Antibody recognition of a Halothiobacillus helix-hairpin-helix protein

A histidine in a loop, just past the end of a helix, marked the site examined on the helix-hairpin-helix DNA-binding motif class 1 domain-containing protein from Halothiobacillus. The binder was an antibody Fv. All structures and effects on binding were computed, and none was measured.

Target sequence: MNMWIKSLVLIFALGAGSMAYAMDKVNLNTATVTQLESVKGIGPKLAGAIVAYRQAHHGFKSLDELKSVKGIGDKKYVKIKNAFSLGAMKSTKP

Starting Fv: VH: EVQLVQSGAEVKKPGESLKISCKGSGYTSTNYFIGWVRQMPGKGLEWMGMIHPRYGYTRYSPSFQGQVTISADKSITTAYLQWSSLKASDTAMYYCARRGGSIHGGGLDPWGQGTLVTVSS VL: DIVMTQTPLSSPVTLGQPASISCRSSQSLVHGNGINYLSWLQQRPGQPPRLLIYKASDRASGVPDRFSGSGAGTDFTLKISRVEAEDVGVYYCMQDKQSPYTFGGGTKVEIK

Here is the predicted structure of the unmutated complex.
Amino acid sequence: MNMWIKSLVLIFALGAGSMAYAMDKVNLNTATVTQLESVKGIGPKLAGAIVAYRQAHHGFKSLDELKSVKGIGDKKYVKIKNAFSLGAMKSTKP
Amino acid sequence: EVQLVQSGAEVKKPGESLKISCKGSGYTSTNYFIGWVRQMPGKGLEWMGMIHPRYGYTRYSPSFQGQVTISADKSITTAYLQWSSLKASDTAMYYCARRGGSIHGGGLDPWGQGTLVTVSS
Amino acid sequence: DIVMTQTPLSSPVTLGQPASISCRSSQSLVHGNGINYLSWLQQRPGQPPRLLIYKASDRASGVPDRFSGSGAGTDFTLKISRVEAEDVGVYYCMQDKQSPYTFGGGTKVEIK
């Protein structure tokens, strides 16, 4: 196997791996504004509101908390909730 | 070095409006909150609320909700505290202070120098 | 609202001696992420407040190591190992775990 073929396979594998991870649910507590904007129905203004709310409250404790973000009512929440996860809320204490 | 510079002291009469400012400089990030804190003469500190200037996100203490307006102009890194109708009981020192945007951080640093507001007939 | 109770109200201290200030919260200040959102502020006479300690025990930049914070949950302590003349002022604890953020009533440290 020559170096060119190994390089192509590595690039494709990294690209496919990145796309697979990018198609996973967006982590509401770690996502960047850009990652939040990738969710249909979330523009720059709403992505910023989500980040500001998250920072003010030291993270989201549940997906339902999205409804506390200005601009996210019941209808929008139902449309977007399945795009998100919270990830592990890690504690440094037992 | 991050600094917060507030507008100068004000002497007002009851019923007058007022808008005071808090201008930040030396920021390396737009990810922060500006909080407003009241200190009545000879008293302790009271958190009034905060704003995220970039995103316009605001939170008010219930004690101040509807009593004041907190706003910002992110283009010049300035936050504002505003009364539509001052009362004598609004006589106090008003501080702005920055809260960082990290969900793992905390505290208020730096603080502005304060704006003394005196409301008397 | 989380009520913050400081003791003592006044702490006269001989220069060079230690001082200890207690802060108790009506609710735990430990967030689900394991962090205690408790800060200590110093207000010297005629000056704005200054951050000394955040996250219960972390010193802010430029704060001398004679200041230390400890505690967790609902009980916190600020210690000054050797009080200097410049340490005169009022000290406040503050929580920013949840809105509204709240302060203790303050402790006046003075040289006797």
């Amino acid at each position: 196997m020559n170096m060119w073929i190994k390089s192509l396979v590595l690039i494709f594998a990294l690209g496919a791996g990145s796309m697979a991870y990018a198609m996973d649910k967006v982590n509401l507590n770690t996502a960047t504004v850009t990652q939040l904007e990738s969710v249909k129905g979330i523009g720059p203004k709403l992505a910023g509101a989500i980040v500001a709310y998250r920072q003010a409250h030291h993270g989201f404790k549940s997906l339902d908390e999205l409804k506390s973000v200005k601009g996210i009512g019941d209808k929008k929440y139902v449309k977007i909730k399945n795009a998100f996860s919270l990830g592990a809320m890690k504690s440094t204490k037992p | 070095e991050v600094q917060l510079v507030q507008s100068g002291a004000e002497v007002k009469k009851p019923g007058e409006s007022l808008k005071i400012s808090c201008k930040g400089s030396g920021y390396t990030s737009t990810n922060y909150f500006i909080g407003w804190v009241r200190q009545m003469p000879g008293k302790g500190l009271e958190w009034m609320g905060m704003i995220h200037p970039r995103y316009g996100y605001t939170r008010y203490s219930p004690s101040f909700q509807g009593q004041v307006t907190i706003s910002a102009d992110k283009s010049i890194t300035t936050a504002y505290l505003q009364w539509s109708s001052l009362k004598a009981s609004d006589t106090a020192m008003y501080y702005c202070a920055r809260r960082g945007g990290s969900i793992h951080g905390g505290g208020l640093d730096p603080w502005g120098q304060g704006t003394l507001v005196t409301v008397s007939s | 609202d989380i009520v913050m109770t400081q003791t003592p109200l006044s702490s006269p201290v001989t220069l060079g001696q230690p001082a200890s200030i207690s802060c108790r919260s009506s609710q735990s200040l430990v967030h689900g992420n394991g962090i205690n959102y408790l800060s200590w502020l110093q207000q010297r006479p005629g000056q704005p407040p200054r951050l000394l300690i955040y996250k219960a025990s972390d010193r802010a930049s430029g704060v001398p190591d004679r200041f230390s914070g400890s505690g967790a949950g609902t009980d916190f302590t600020l210690k000054i190992s050797r009080v200097e003349a410049e340490d005169v002022g009022v000290y406040y604890c503050m929580q920013d775990k949840q809105s509204p953020y709240t302060f203790g009533g303050g402790t006046k440290v003075e040289i006797k």

Binder residues carry H: or L: for the heavy or light chain, target residues have no prefix, and numbering is sequential along each chain. Initially, the histidine, H58, lay among H:R99, H:I103, L:H31, L:Y37 and L:D96, while CDR-H1 and CDR-H2 covered the helix from G48 to H57.

1. The mutant combining H:Y57→I and L:Y37→N was predicted to bind far worse than the start. H:Y57 had rested against A52, Y53 and A56, while L:Y37 had both packed against H58 and hydrogen-bonded to it. No reliable pose emerged, and the loss of either ring could have been responsible.

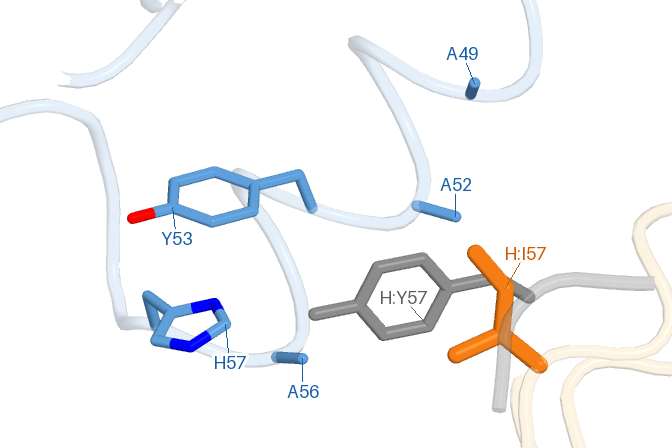
H:Y57→I beside target A49, A52, Y53, A56 and H57, with the old side chain gray, the new one orange and target residues blue. The close-ups each come from a single predicted structure, whose polar contacts are dashed; the text counts only contacts that most of the models share.

2. After H:R99→I and L:Y37→F, modelled binding fell. The CDR-H3 arginine had hydrogen-bonded to H58 and the Q55 backbone. Neither replacement side chain could form hydrogen bonds, but the complex was too uncertain to show whether that caused the decline.

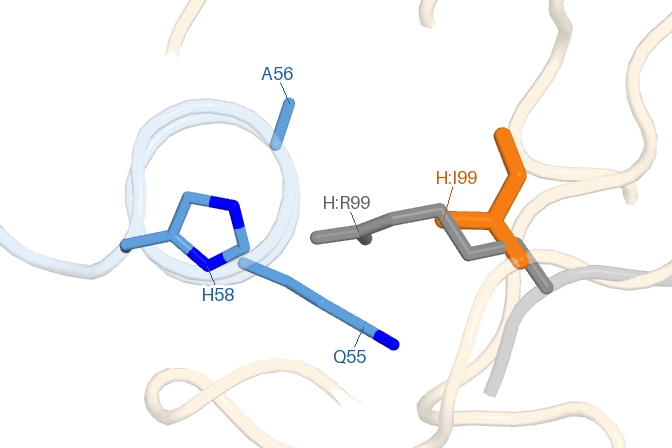
H:R99→I with target Q55, A56 and H58.

3. The mutant with H:G105→A and L:S99→T was predicted to enhance affinity and became the best design so far. H:105 only grazed H58, before and after. In CDR-L3, the serine had lacked a stable contact, whereas threonine lay against H57 and hydrogen-bonded to it through both backbone and side chain. H:Y57 also exchanged A56 for A49, and H:R59 reached the S68 backbone. The H57 contacts may have helped, although neither edit was tested alone.

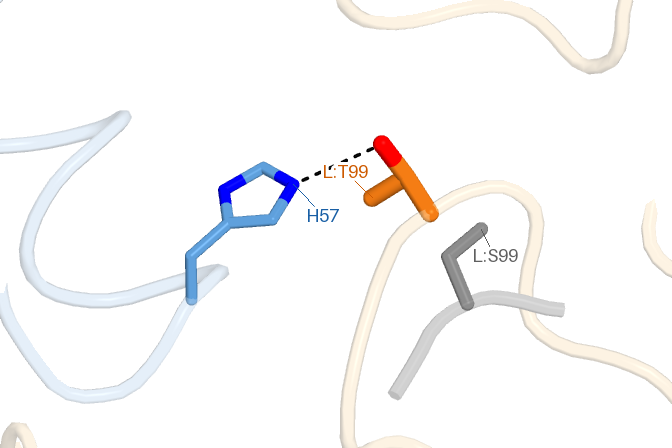
L:S99→T with target H57.

4. L:N33→S with L:T99→Y amounted to a predicted setback. In the best design so far, L:N33 of CDR-L1 touched S91 and bonded to it through its backbone; serine kept no lasting contact. Tyrosine merely brushed H57, without threonine's hydrogen bonds, and H:R59 switched from S68 to H57. Either loosened light-chain loop might have accounted for the result.

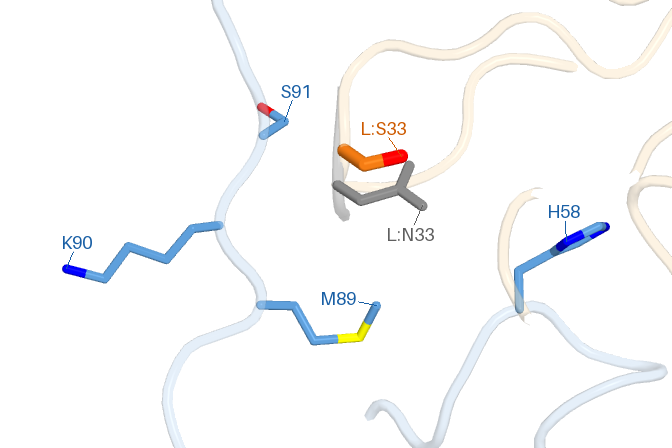
L:N33→S with target H58, M89, K90 and S91.

5. Compared with the best design so far, the mutant bearing L:Y37→N and L:T99→Q had far worse computed binding. The replaced residues had packed against the adjacent histidines H58 and H57, respectively, and their successors could not be placed with confidence. L:Y37→N had now accompanied two large losses, which cast suspicion on it without isolating it.

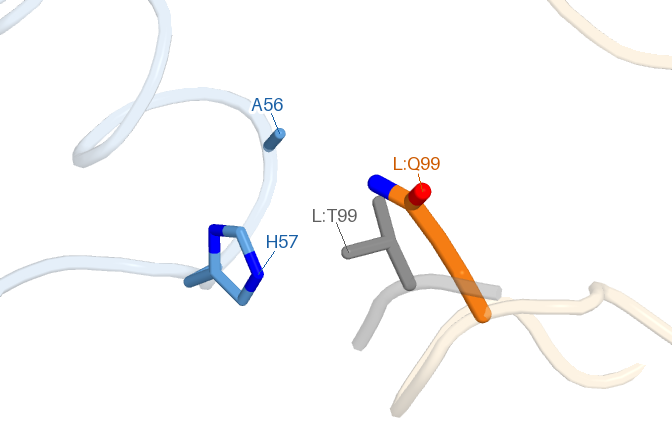
L:T99→Q with target A56 and H57.

6. With L:N33→T and L:Y37→L, predicted binding moved downward. Threonine gave up the S91 contacts and only skimmed M89 and K90, while leucine still lay against H58. Hydrogen bonds from H:G101 to Q55 and from L:H31 to H57 also disappeared, as did the contact of H:I103 with R54, suggesting a looser fit beyond the edited positions.

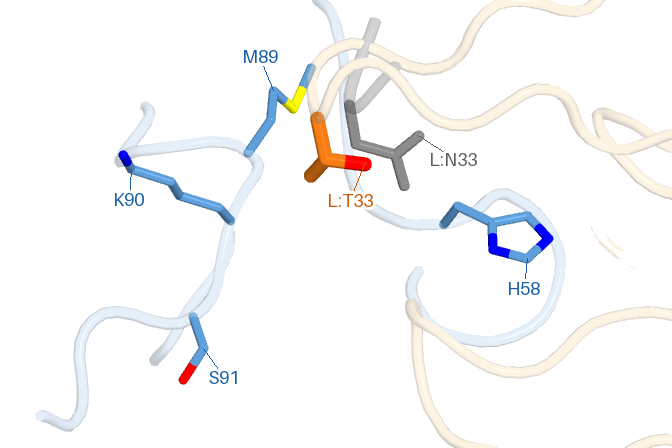
L:N33→T with target H58, M89, K90 and S91.

7. The pair H:Y55→H and L:H31→Q was modelled as affinity-lowering. The CDR-H2 tyrosine had covered a nonpolar patch formed by V33, G48, V51 and A52, and the smaller, more polar histidine no longer reached V33. Glutamine preserved the bond to the H57 backbone and the packing on H58, and added K61. Poorer coverage of the patch therefore seemed the likelier cause.

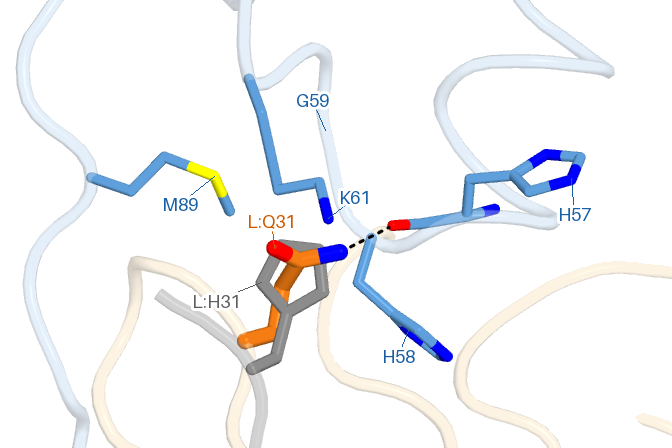
L:H31→Q with target H57, H58, G59, K61 and M89.

8. H:R99→Q with H:I103→E was a roughly neutral change in the prediction and was not carried forward. Arginine's bonds to Q55 and H58 vanished, along with isoleucine's contacts with R54, Q55 and H58. Neither new residue engaged the target consistently, and H:M50 and H:G101 lost contacts too. The contacts did not explain why so much loss was tolerated.

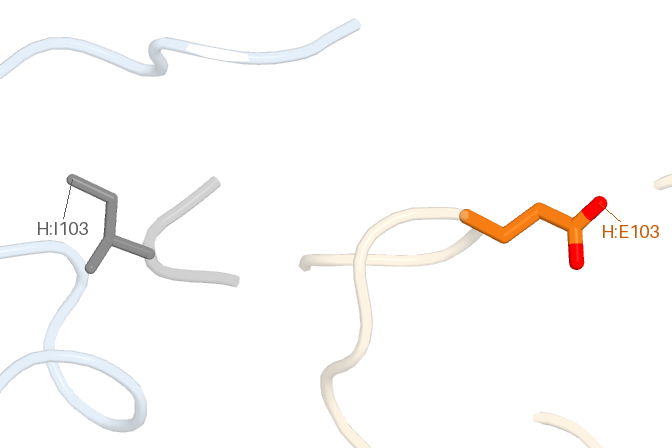
H:I103→E, with the old binder laid onto the new pose and no target residue near enough to be drawn.

9. The mutant carrying H:Y55→N and L:D58→I was expected to bind far worse than the best design so far. It yielded no trustworthy pose. Because L:D58 in CDR-L2 had made no regular target contact, placing a short polar amide over the nonpolar patch was the simpler explanation, though an indirect light-chain effect remained possible.

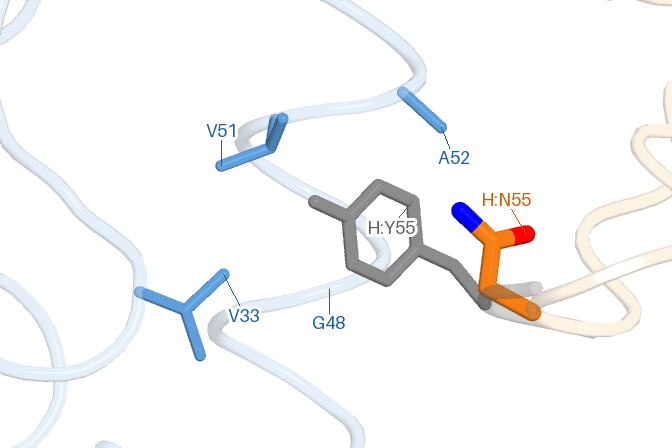
H:Y55→N with target V33, G48, V51 and A52.

10. Following H:Y55→S, H:G101→F and L:K55→H, computed binding dropped steeply. The pose shifted, leaving serine in faint contact with P44, K45 and G48, and the new histidine just touching K93. Phenylalanine lay against V33, V51, R54 and Q55, where glycine had offered a backbone bond to Q55. This added packing apparently could not offset the losses, which included H:N31's bond to Q55 and the contacts of H:F33 and H:M50 with A56.

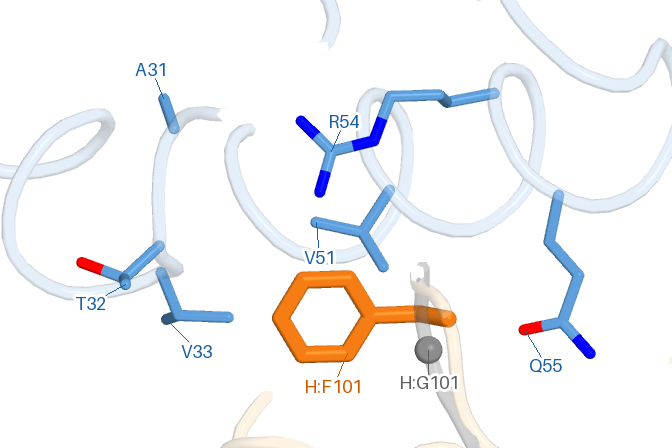
H:G101→F with target A31, T32, V33, V51, R54 and Q55, the old binder laid onto the new pose.

11. The combination of H:Y55→F, H:H104→D and L:T99→I was predicted to raise affinity and became the best design so far. Phenylalanine covered the same patch as tyrosine, without a hydroxyl that can be costly to bury. Aspartate, unlike the histidine before it, engaged K90 and S91 and bonded to the S91 backbone. Isoleucine surrendered the H57 bonds and only grazed A56, so those bonds were evidently dispensable here. The gain could not be assigned to one edit.

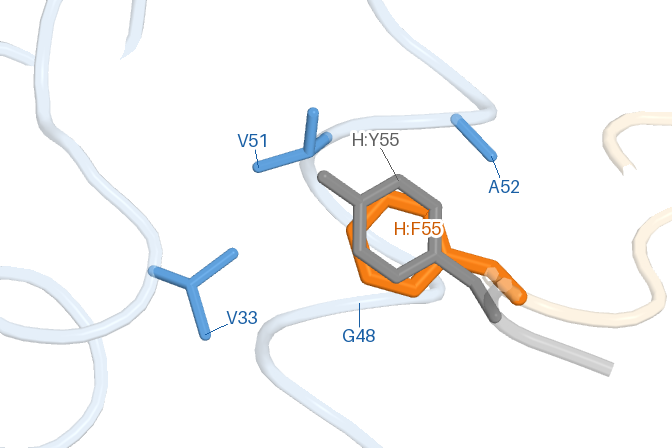
H:Y55→F with target V33, G48, V51 and A52.

12. H:D104→H with L:G32→W was a predicted improvement, and both edits were kept. Restoring histidine removed the contacts with K90 and S91. In CDR-L1, however, a glycine that had scarcely reached M89 gave way to an indole spread across G59, F60, K61 and M89. This broad surface against the target's loops probably outweighed the loss.

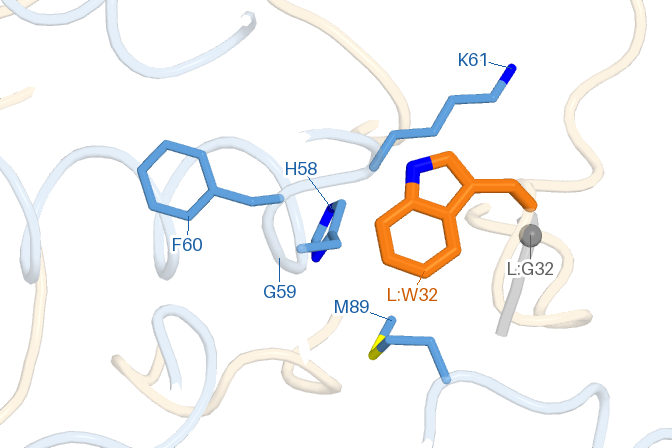
L:G32→W with target H58, G59, F60, K61 and M89.

13. Set against this new design, the mutant with H:F55→Y and L:I99→T was predicted to bind worse. Tyrosine met the same residues as phenylalanine. Threonine lost isoleucine's slight contact with A56 and H57 and did not recover its earlier hydrogen bonds. Added polarity at either position may have been unfavorable, but the contacts gave little evidence.

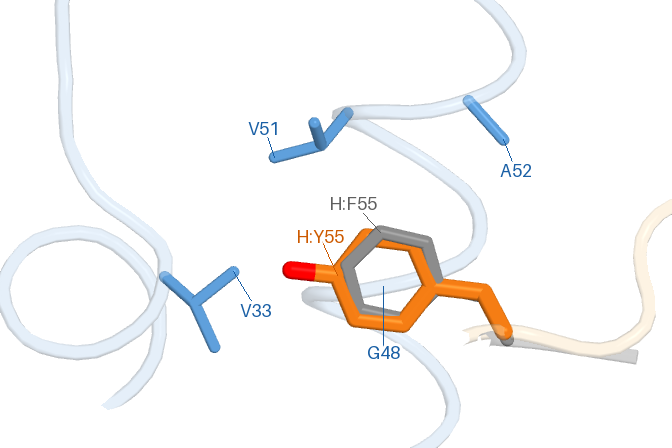
H:F55→Y with target V33, G48, V51 and A52.

14. After H:F55→Y, H:G100→P and L:I99→T, modelled binding fell far below that of the best design so far. Only the proline distinguished this mutant from the preceding one, which implicated it in the deeper loss. Neither residue at H:100 held the target, but neighboring H:G101 lost its backbone bond to Q55, even as H:R99 gained a bond to H58. Proline's ring may have restricted a CDR-H3 shape that glycine allowed.

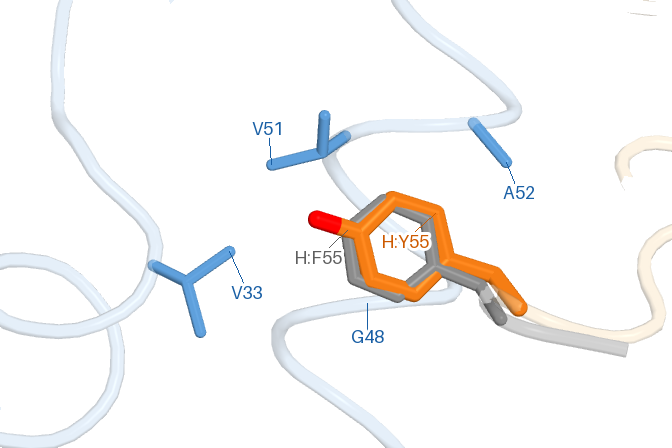
H:F55→Y beside target V33, G48, V51 and A52.

15. The mutant with H:F55→Y, L:H31→Y and L:W32→V was computed to lower affinity. Both tyrosines retained their predecessors' contacts, and L:Y31 added a bond to the G59 backbone. Valine kept only M89, releasing G59, F60 and K61. That smaller footprint was a plausible cause, although H:F55→Y may also have contributed.

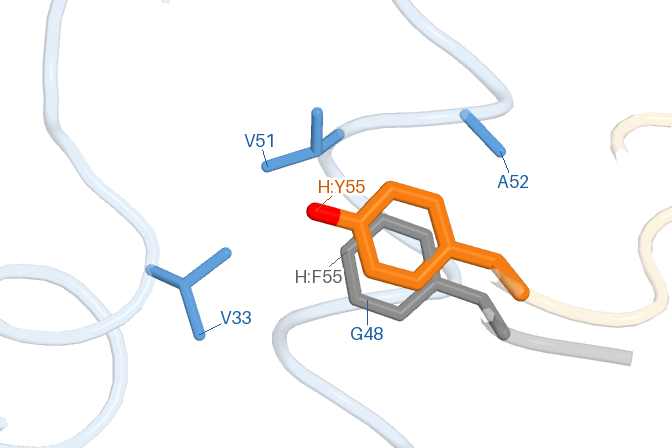
H:F55→Y near target V33, G48, V51 and A52.

The best design overall was mutant 12, which differed from the start by H:Y55→F, H:G105→A, L:G32→W and L:S99→I. It was predicted to bind far better than the start, and its interface was modelled with moderate confidence.

Final Fv: VH: EVQLVQSGAEVKKPGESLKISCKGSGYTSTNYFIGWVRQMPGKGLEWMGMIHPRFGYTRYSPSFQGQVTISADKSITTAYLQWSSLKASDTAMYYCARRGGSIHAGGLDPWGQGTLVTVSS VL: DIVMTQTPLSSPVTLGQPASISCRSSQSLVHWNGINYLSWLQQRPGQPPRLLIYKASDRASGVPDRFSGSGAGTDFTLKISRVEAEDVGVYYCMQDKQIPYTFGGGTKVEIK

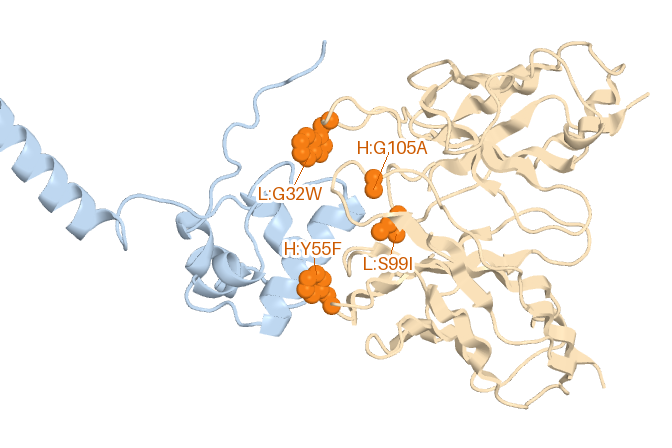
The whole final complex, with the target pale blue, the binder pale orange and side chains that differ from the start as orange spheres.

The predictions favored aromatic cover at both ends of the site: phenylalanine at H:55 over V33, G48, V51 and A52, and tryptophan at L:32 across G59 to K61 and M89. Between them, the favored design kept H:F33, H:M50 and H:Y57 on the helix, hydrogen-bond partners around Q55, and L:H31, L:Y37 and the L:D96 backbone at H58. Polar contacts from L:99 and H:104 appeared optional, and H:R99 and H:I103 tolerated one joint replacement. Because edits came in groups, these preferences remained inferences. The predictions argued against small or polar residues at H:55, replacement of L:Y37, a smaller side chain at L:32 and, most directly, proline at H:100.